# Designing a minibinder for a CENP-V/GFA domain protein

The binder covers a surface of strands, loops and a short stretch of helix on a CENP-V/GFA domain-containing protein from Sordariales. Nonpolar side chains there lie beside polar and positively charged ones.

Target sequence, possibly one domain of the protein: MADADKGLPVSCECGYIKFQTPSSKPLGTACCHCTSCRKQSASFFGTSVYFPTSQMFPLPADLESKLSIFTHPTESGNTMHCYFCPKCGVRVFHAGVLPDGNMRPVVAIKGGVIESGLDWKEMKPKHIYTRSAVMELPEEWECYETTAPAQYGPAPGDDAKGKETKEE

Starting binder: GKYAGMSPEEAYDFLLENADIIEEFRAEYEGEYAISLDDLNVEELTPEEAAVLVSFIEQHVEERGLSEPMALFYAVIEFLAVLRAKR

The predicted pose of the binder on its target:
Amino acid sequence: MADADKGLPVSCECGYIKFQTPSSKPLGTACCHCTSCRKQSASFFGTSVYFPTSQMFPLPADLESKLSIFTHPTESGNTMHCYFCPKCGVRVFHAGVLPDGNMRPVVAIKGGVIESGLDWKEMKPKHIYTRSAVMELPEEWECYETTAPAQYGPAPGDDAKGKETKEE
Amino acid sequence: GKYAGMSPEEAYDFLLENADIIEEFRAEYEGEYAISLDDLNVEELTPEEAAVLVSFIEQHVEERGLSEPMALFYAVIEFLAVLRAKR
Repeated sequence: MADADKGLPVSCECGYIKFQTPSSKPLGTACCHCTSCRKQSASFFGTSVYFPTSQMFPLPADLESKLSIFTHPTESGNTMHCYFCPKCGVRVFHAGVLPDGNMRPVVAIKGGVIESGLDWKEMKPKHIYTRSAVMELPEEWECYETTAPAQYGPAPGDDAKGKETKEE
Repeated sequence: GKYAGMSPEEAYDFLLENADIIEEFRAEYEGEYAISLDDLNVEELTPEEAAVLVSFIEQHVEERGLSEPMALFYAVIEFLAVLRAKR
């Protein structure tokens, strides 16, 4: 068997929180310019690197015991669990929790805590909520004033079979 | 249950007949995550790929007791991770 994918190294600033991402191949990346993400990152935009929640949770017990969580409601009625290092304050990942208590299927690891192995240019992050951006936006960035369009399943007007809504 | 023992062709037909659930996933997801779901077009899946996706749905329904919509959410995300691992 070829070497297993060990994921990418994560560390907070002080080194108290360390772990590996679930794999070296994220689902995607985003840079969010909304005011909440600016506050949570203390920066012009927040960064997220997405992985399946089922590959990361439940957390190893020793990692879970070291993390602190800040929680807040979201517009959709979910609760966001924001994991951070209690010693240096650095946010490391955020996970959404539905009203029924189940986690949303995607966890966001904050991009700045991934030590190596991530090529942001190759990831081509989507820049969202640029309507509240506080910096110039280079032409080559893929920018959306609010959110990126959904990109799976049939597009509107697509004649894909089971999604072919014309068949009723 | 109902997912166990599906042939690849049965899995494909099942996903086509239930594409509305995938569309609901897209609608709920669109505002909060900027994840590319490129190439997840149910019509374009091979039967073998459909079987993998259905097997993930089965796992979440049968082993975790999740509702079918939630199981589908997990399964789609896990399926995308499988596709990315091959690249």

All structures and outcomes here are model predictions, untested by experiment. Each candidate is made from, and compared with, the current lead, meaning the best design so far. Substitutions always refer to the binder.

## The loop after helix 1 and the helices around it

Binder loop residue Leu37 has no steady target contact. Is L37F predicted to be affinity-enhancing, affinity-reducing or affinity-neutral?

Affinity-enhancing, and it is carried forward. Phe37 makes no steady contact either, but the pose shifts, and target Arg104 gains a salt bridge with binder Glu28 and a hydrogen bond with binder Tyr29. The ring may act indirectly, by packing within the binder.

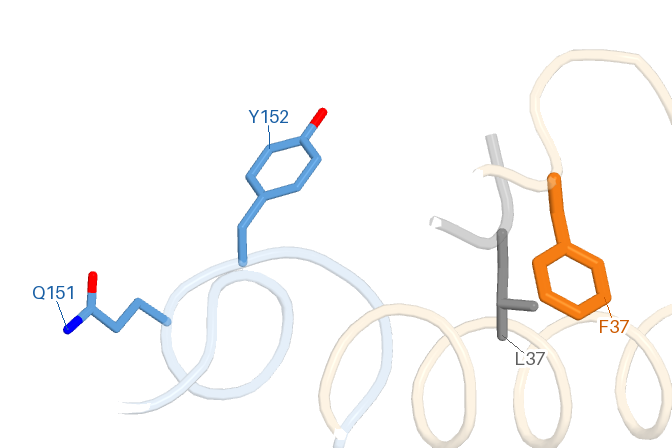
L37F near target Gln151 and Tyr152, with the old side chain gray, the new one orange and target residues blue. The close-ups each come from a single predicted structure, whose polar contacts are dashed; the text counts only contacts that most of the models share.

Ile77, in binder helix 3, rests against target Pro52, Pro105 and Val106. Is I77K good or bad for predicted binding?

Very bad, so Ile77 stays. The model cannot place the binder reliably, probably because burying a charge in this nonpolar patch is costly.

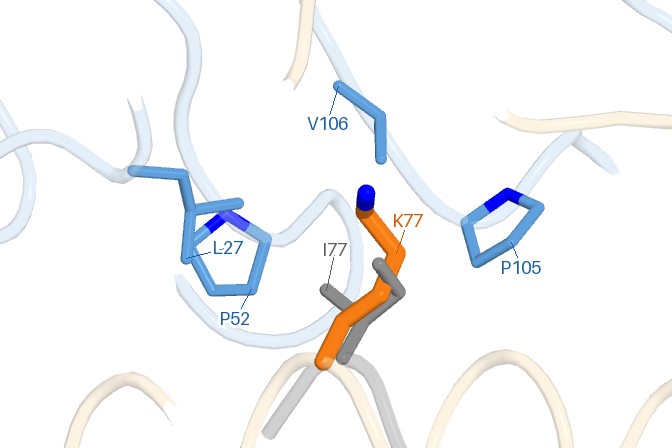
I77K laid onto the earlier pose, with target Leu27, Pro52, Pro105 and Val106.

Suppose you might order L15A+R26K, which changes two helix 1 residues lacking steady target contacts. Is it expected to bind better or worse than the current lead?

Better, and both substitutions are kept. Neither new residue engages the target. Elsewhere, binder Arg64 gains a hydrogen bond to target Asn102, binder Tyr29 loses its bond to Arg104, and packing rearranges. These changes offer no clear explanation, and neither substitution can be credited alone.

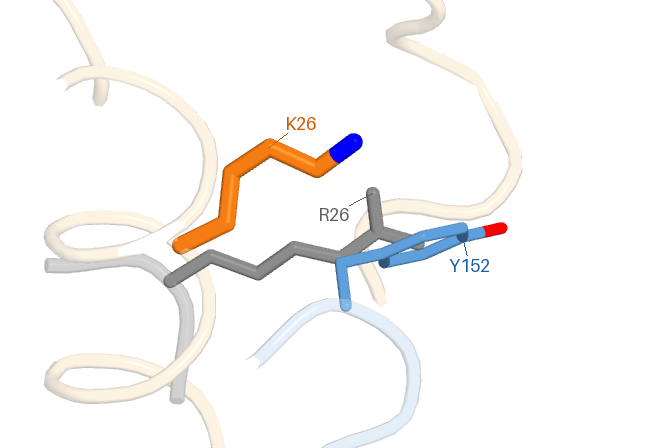
R26K with target Tyr152.

Binder Phe37 has no lasting contact with the target. Would you categorise F37Y as enhancing, reducing or neutral for predicted affinity?

Strongly reducing, and Phe37 remains. No dependable pose emerges. Tyrosine adds only a hydroxyl, which suggests that this ring needs nonpolar surroundings.

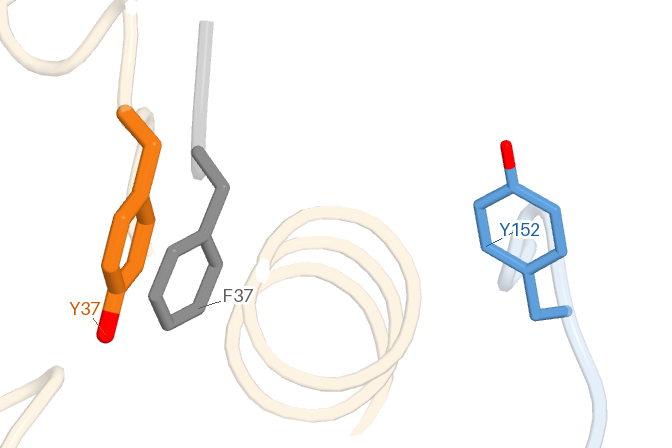
F37Y with target Tyr152.

In the same loop, Asp38 grazes target Gln151, while Phe37 has no steady partner. Good or bad for modelled binding: F37S+D38L?

Very bad, and the pair is dropped. Leu38 packs against Gln151, while Ser37 makes no steady contact. Losing the ring may unsettle the loop, but either substitution could be responsible.

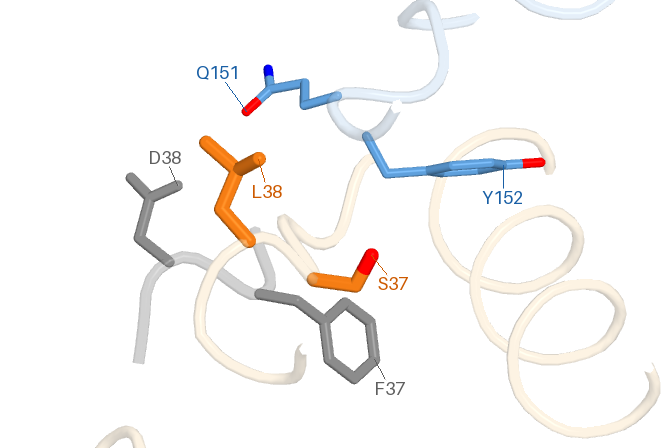
F37S+D38L with target Gln151 and Tyr152.

Phe73, in binder helix 3, lies against target Arg104 and Pro105. If you ordered F73E, should you expect better or worse binding than the current lead's?

Far better in the prediction, and this candidate becomes the current lead. Glu73 still touches Pro105. Binder Tyr33 gains packing and a hydrogen bond with Arg104, and binder Gly31 forms a backbone-to-backbone hydrogen bond with target Ala148. Binder Arg64 and Ile77 release target Asn102 and Leu27, respectively. Glutamate may suit the nearby positive charge and leave Arg104 room to meet Tyr33, although it forms no salt bridge itself.

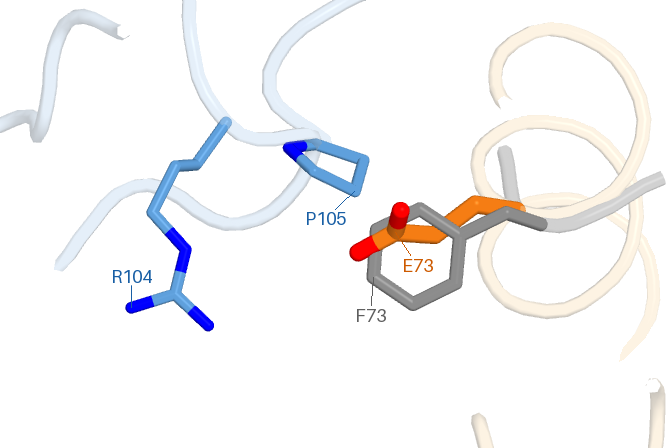
F73E with target Arg104 and Pro105.

## Helix 1 and its neighbours

Binder Tyr33 contacts target Tyr50, Arg104 and Val106, and binder Glu73 touches Pro105. Is Y33I+E73I computed to enhance affinity, reduce it or leave it unchanged?

It reduces predicted affinity greatly and is discarded. Ile33 reaches only Tyr50, while Ile73 retains Pro105. Helix 1 also loses packing against target Ala150 and Tyr152. Losing the tyrosine's reach is a plausible cause, but the two effects cannot be separated.

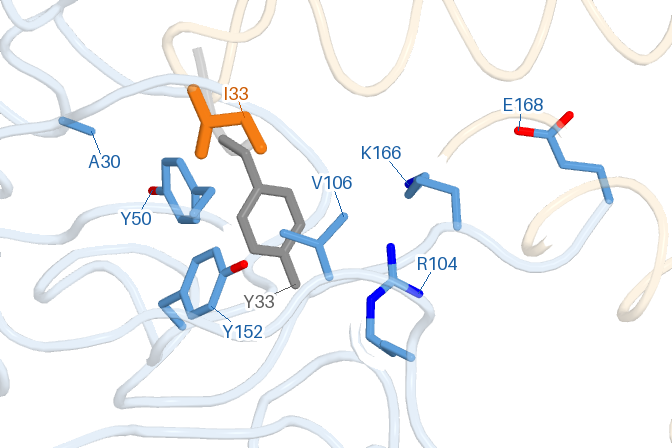
Y33I with target residues including Tyr50, Arg104 and Val106.

Leu16, in binder helix 1, makes no consistent target contact. Is L16K good or bad for predicted binding?

Neither, so the current lead stands. Lys16 also stays off the interface, which probably explains the tolerance.

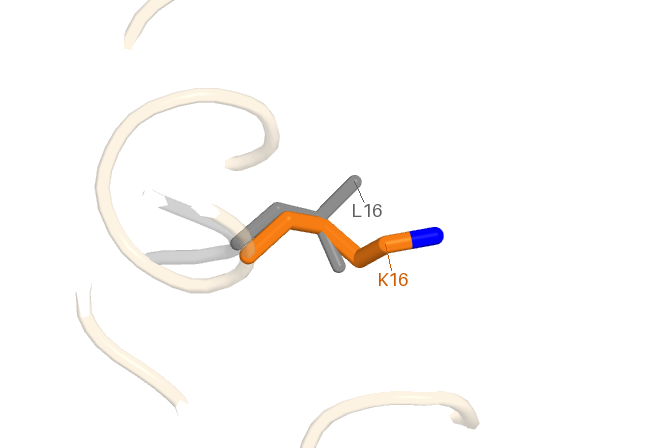
L16K, with no target residue close enough to draw.

You are weighing an order for Y33S, which removes the side chain touching target Tyr50, Arg104 and Val106. Is predicted binding better or worse?

Worse, and Tyr33 stays. Ser33 touches only Tyr50, and the backbone bond between binder Gly31 and target Ala148 disappears. Serine has a hydroxyl but seems too short to span all three partners.

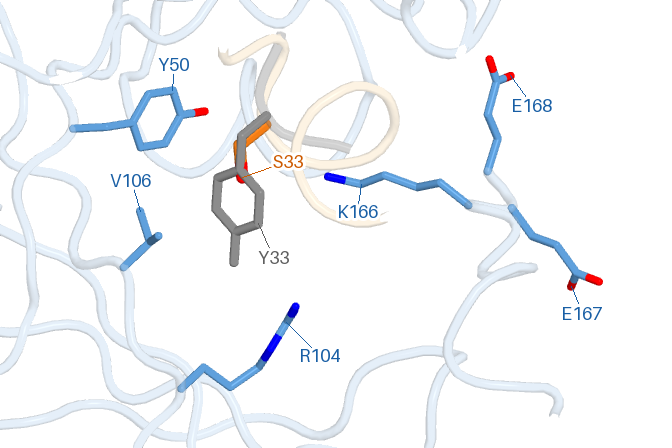
Y33S with target residues including Tyr50, Arg104 and Val106.

Binder Glu30, in helix 1, packs against target Ala150 and hydrogen-bonds to the Gln151 backbone. Binder loop residue Leu66 brushes target Asn102. In the model, is E30Q+L66E affinity-enhancing, affinity-reducing or affinity-neutral?

Strongly affinity-reducing, so neither is kept. Gln30 only skims target Ala148, and Glu66 has no steady contact. Target Arg104 gains a hydrogen bond with binder Tyr29 but loses Tyr33. Glu30 may anchor the helix, though L66E could share the blame.

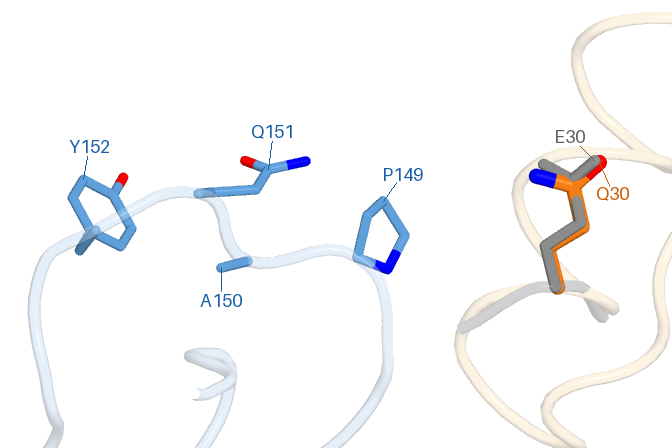
E30Q with target Pro149, Ala150, Gln151 and Tyr152.

Glu28, in binder helix 1, forms a salt bridge with target Arg104. Good or bad for computed binding: E28I?

Neither, and it is not adopted. Ile28 hardly reaches target Arg104 and Lys163, and binder Tyr33 loses its hold on Arg104. The salt bridge appears dispensable, perhaps because other binder glutamates lie nearby.

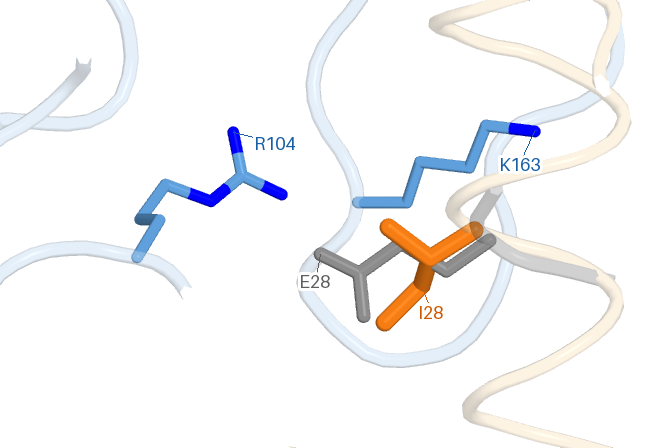
E28I with target Arg104 and Lys163.

## Helices 1 and 3 along the target's surface

Met70, in binder helix 3, nestles against target Leu98 and Asn102. Before ordering M70K, would you predict better or worse binding?

Worse in the model, so Met70 stays. Lys70 merely grazes target Leu98 and Asp100, while binder Tyr33 and Tyr74 lose packing against target Arg104 and Ser54, respectively. A charged tip probably suits Leu98 less well than methionine does.

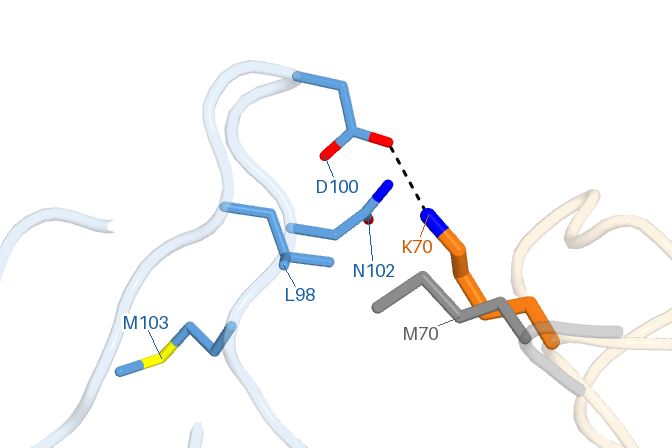
M70K with target Leu98, Asp100, Asn102 and Met103.

Binder Glu30 holds target Ala150 and the Gln151 backbone. Is E30P enhancing, reducing or neutral for predicted affinity?

Sharply reducing, and it is set aside. Pro30 meets target Arg104 instead, binder Tyr33 loses that arginine, and binder Glu23 leaves target Tyr152. Proline cannot replace glutamate's hydrogen bond and may also distort the helix.

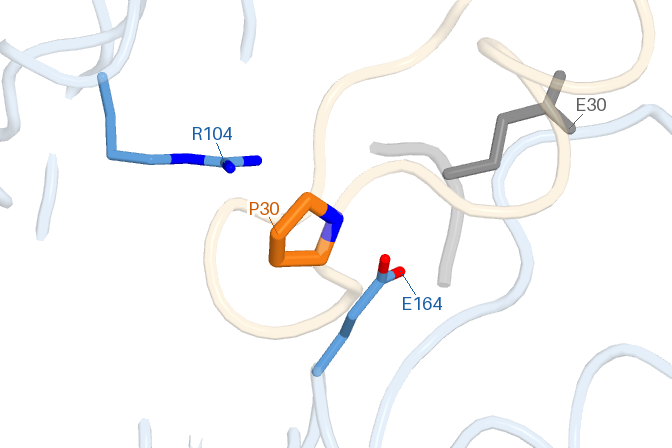
E30P, with the old binder laid onto the new pose, beside target Arg104 and Glu164.

Glu32, in binder helix 1, also forms a salt bridge with target Arg104. Is E32N good or bad for modelled binding?

Neither, and the current lead is unchanged. Asn32 lightly touches target Ile128 and Thr147. Arg104 loses binder Tyr33 but gains a hydrogen bond with Tyr29 and a salt bridge with Glu73, which may compensate.

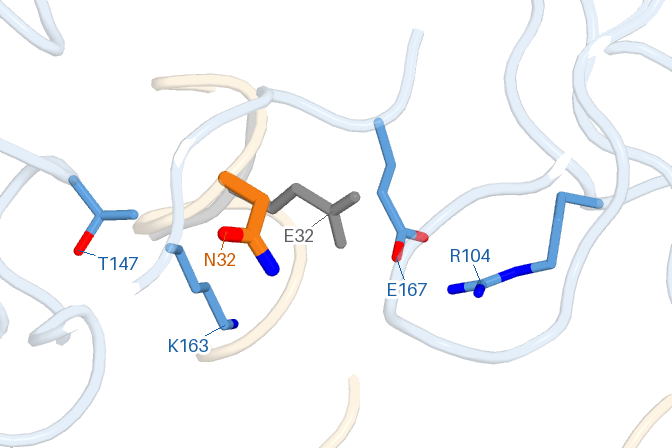
E32N with target Arg104, Thr147, Lys163 and Glu167.

Ala81, in binder helix 3, sits against target Pro52. If you order A81S, is it expected to bind better or worse than the current lead?

Worse, so Ala81 is retained. Ser81 hydrogen-bonds to target Gln55 instead. Other contacts appear, though binder Tyr33 loses packing against Arg104. The new polar bonds may not repay the lost nonpolar fit.

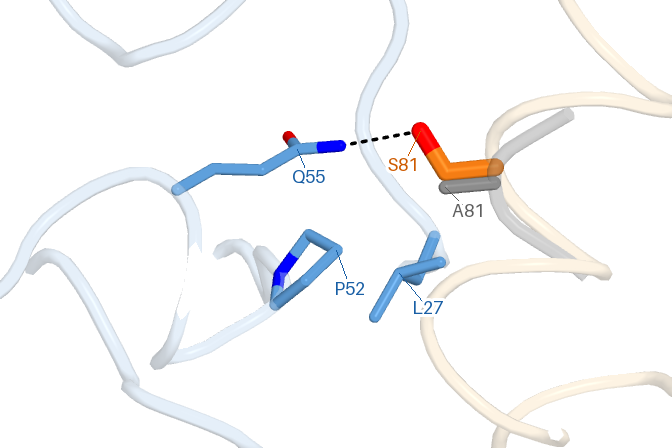
A81S with target Leu27, Pro52 and Gln55.

## The whole interface

The best design overall carries L15A+R26K+L37F+F73E. It is predicted to bind far better than the starting binder, with a confidently modelled interface.

Final sequence: GKYAGMSPEEAYDFALENADIIEEFKAEYEGEYAISFDDLNVEELTPEEAAVLVSFIEQHVEERGLSEPMALEYAVIEFLAVLRAKR

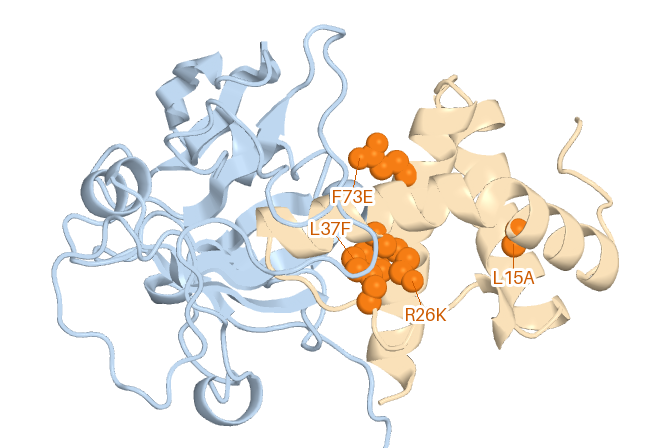
The final complex, with the target pale blue, the binder pale orange and side chains that differ from the start as orange spheres.

The predictions favor nonpolar side chains along binder helix 3: isoleucine at 77 against target Pro52, Pro105 and Val106, alanine at 81 against Pro52, and methionine at 70 against Leu98. Binder Tyr29, Ile35, Tyr74 and Leu80 add packing, and Glu78 and Arg84 add hydrogen bonds, though no candidate varies them.

Around target Arg104, the predictions favor binder tyrosine at 33 and glutamate over phenylalanine at 73, while either salt bridge from 28 or 32 can be given up singly. They also support keeping binder Glu30 against target Ala150 and Gln151, and Phe37 in the binder's loop despite its lack of steady target contact. They argue against lysine at 70 or 77, serine at 33 or 81, proline at 30 and tyrosine at 37.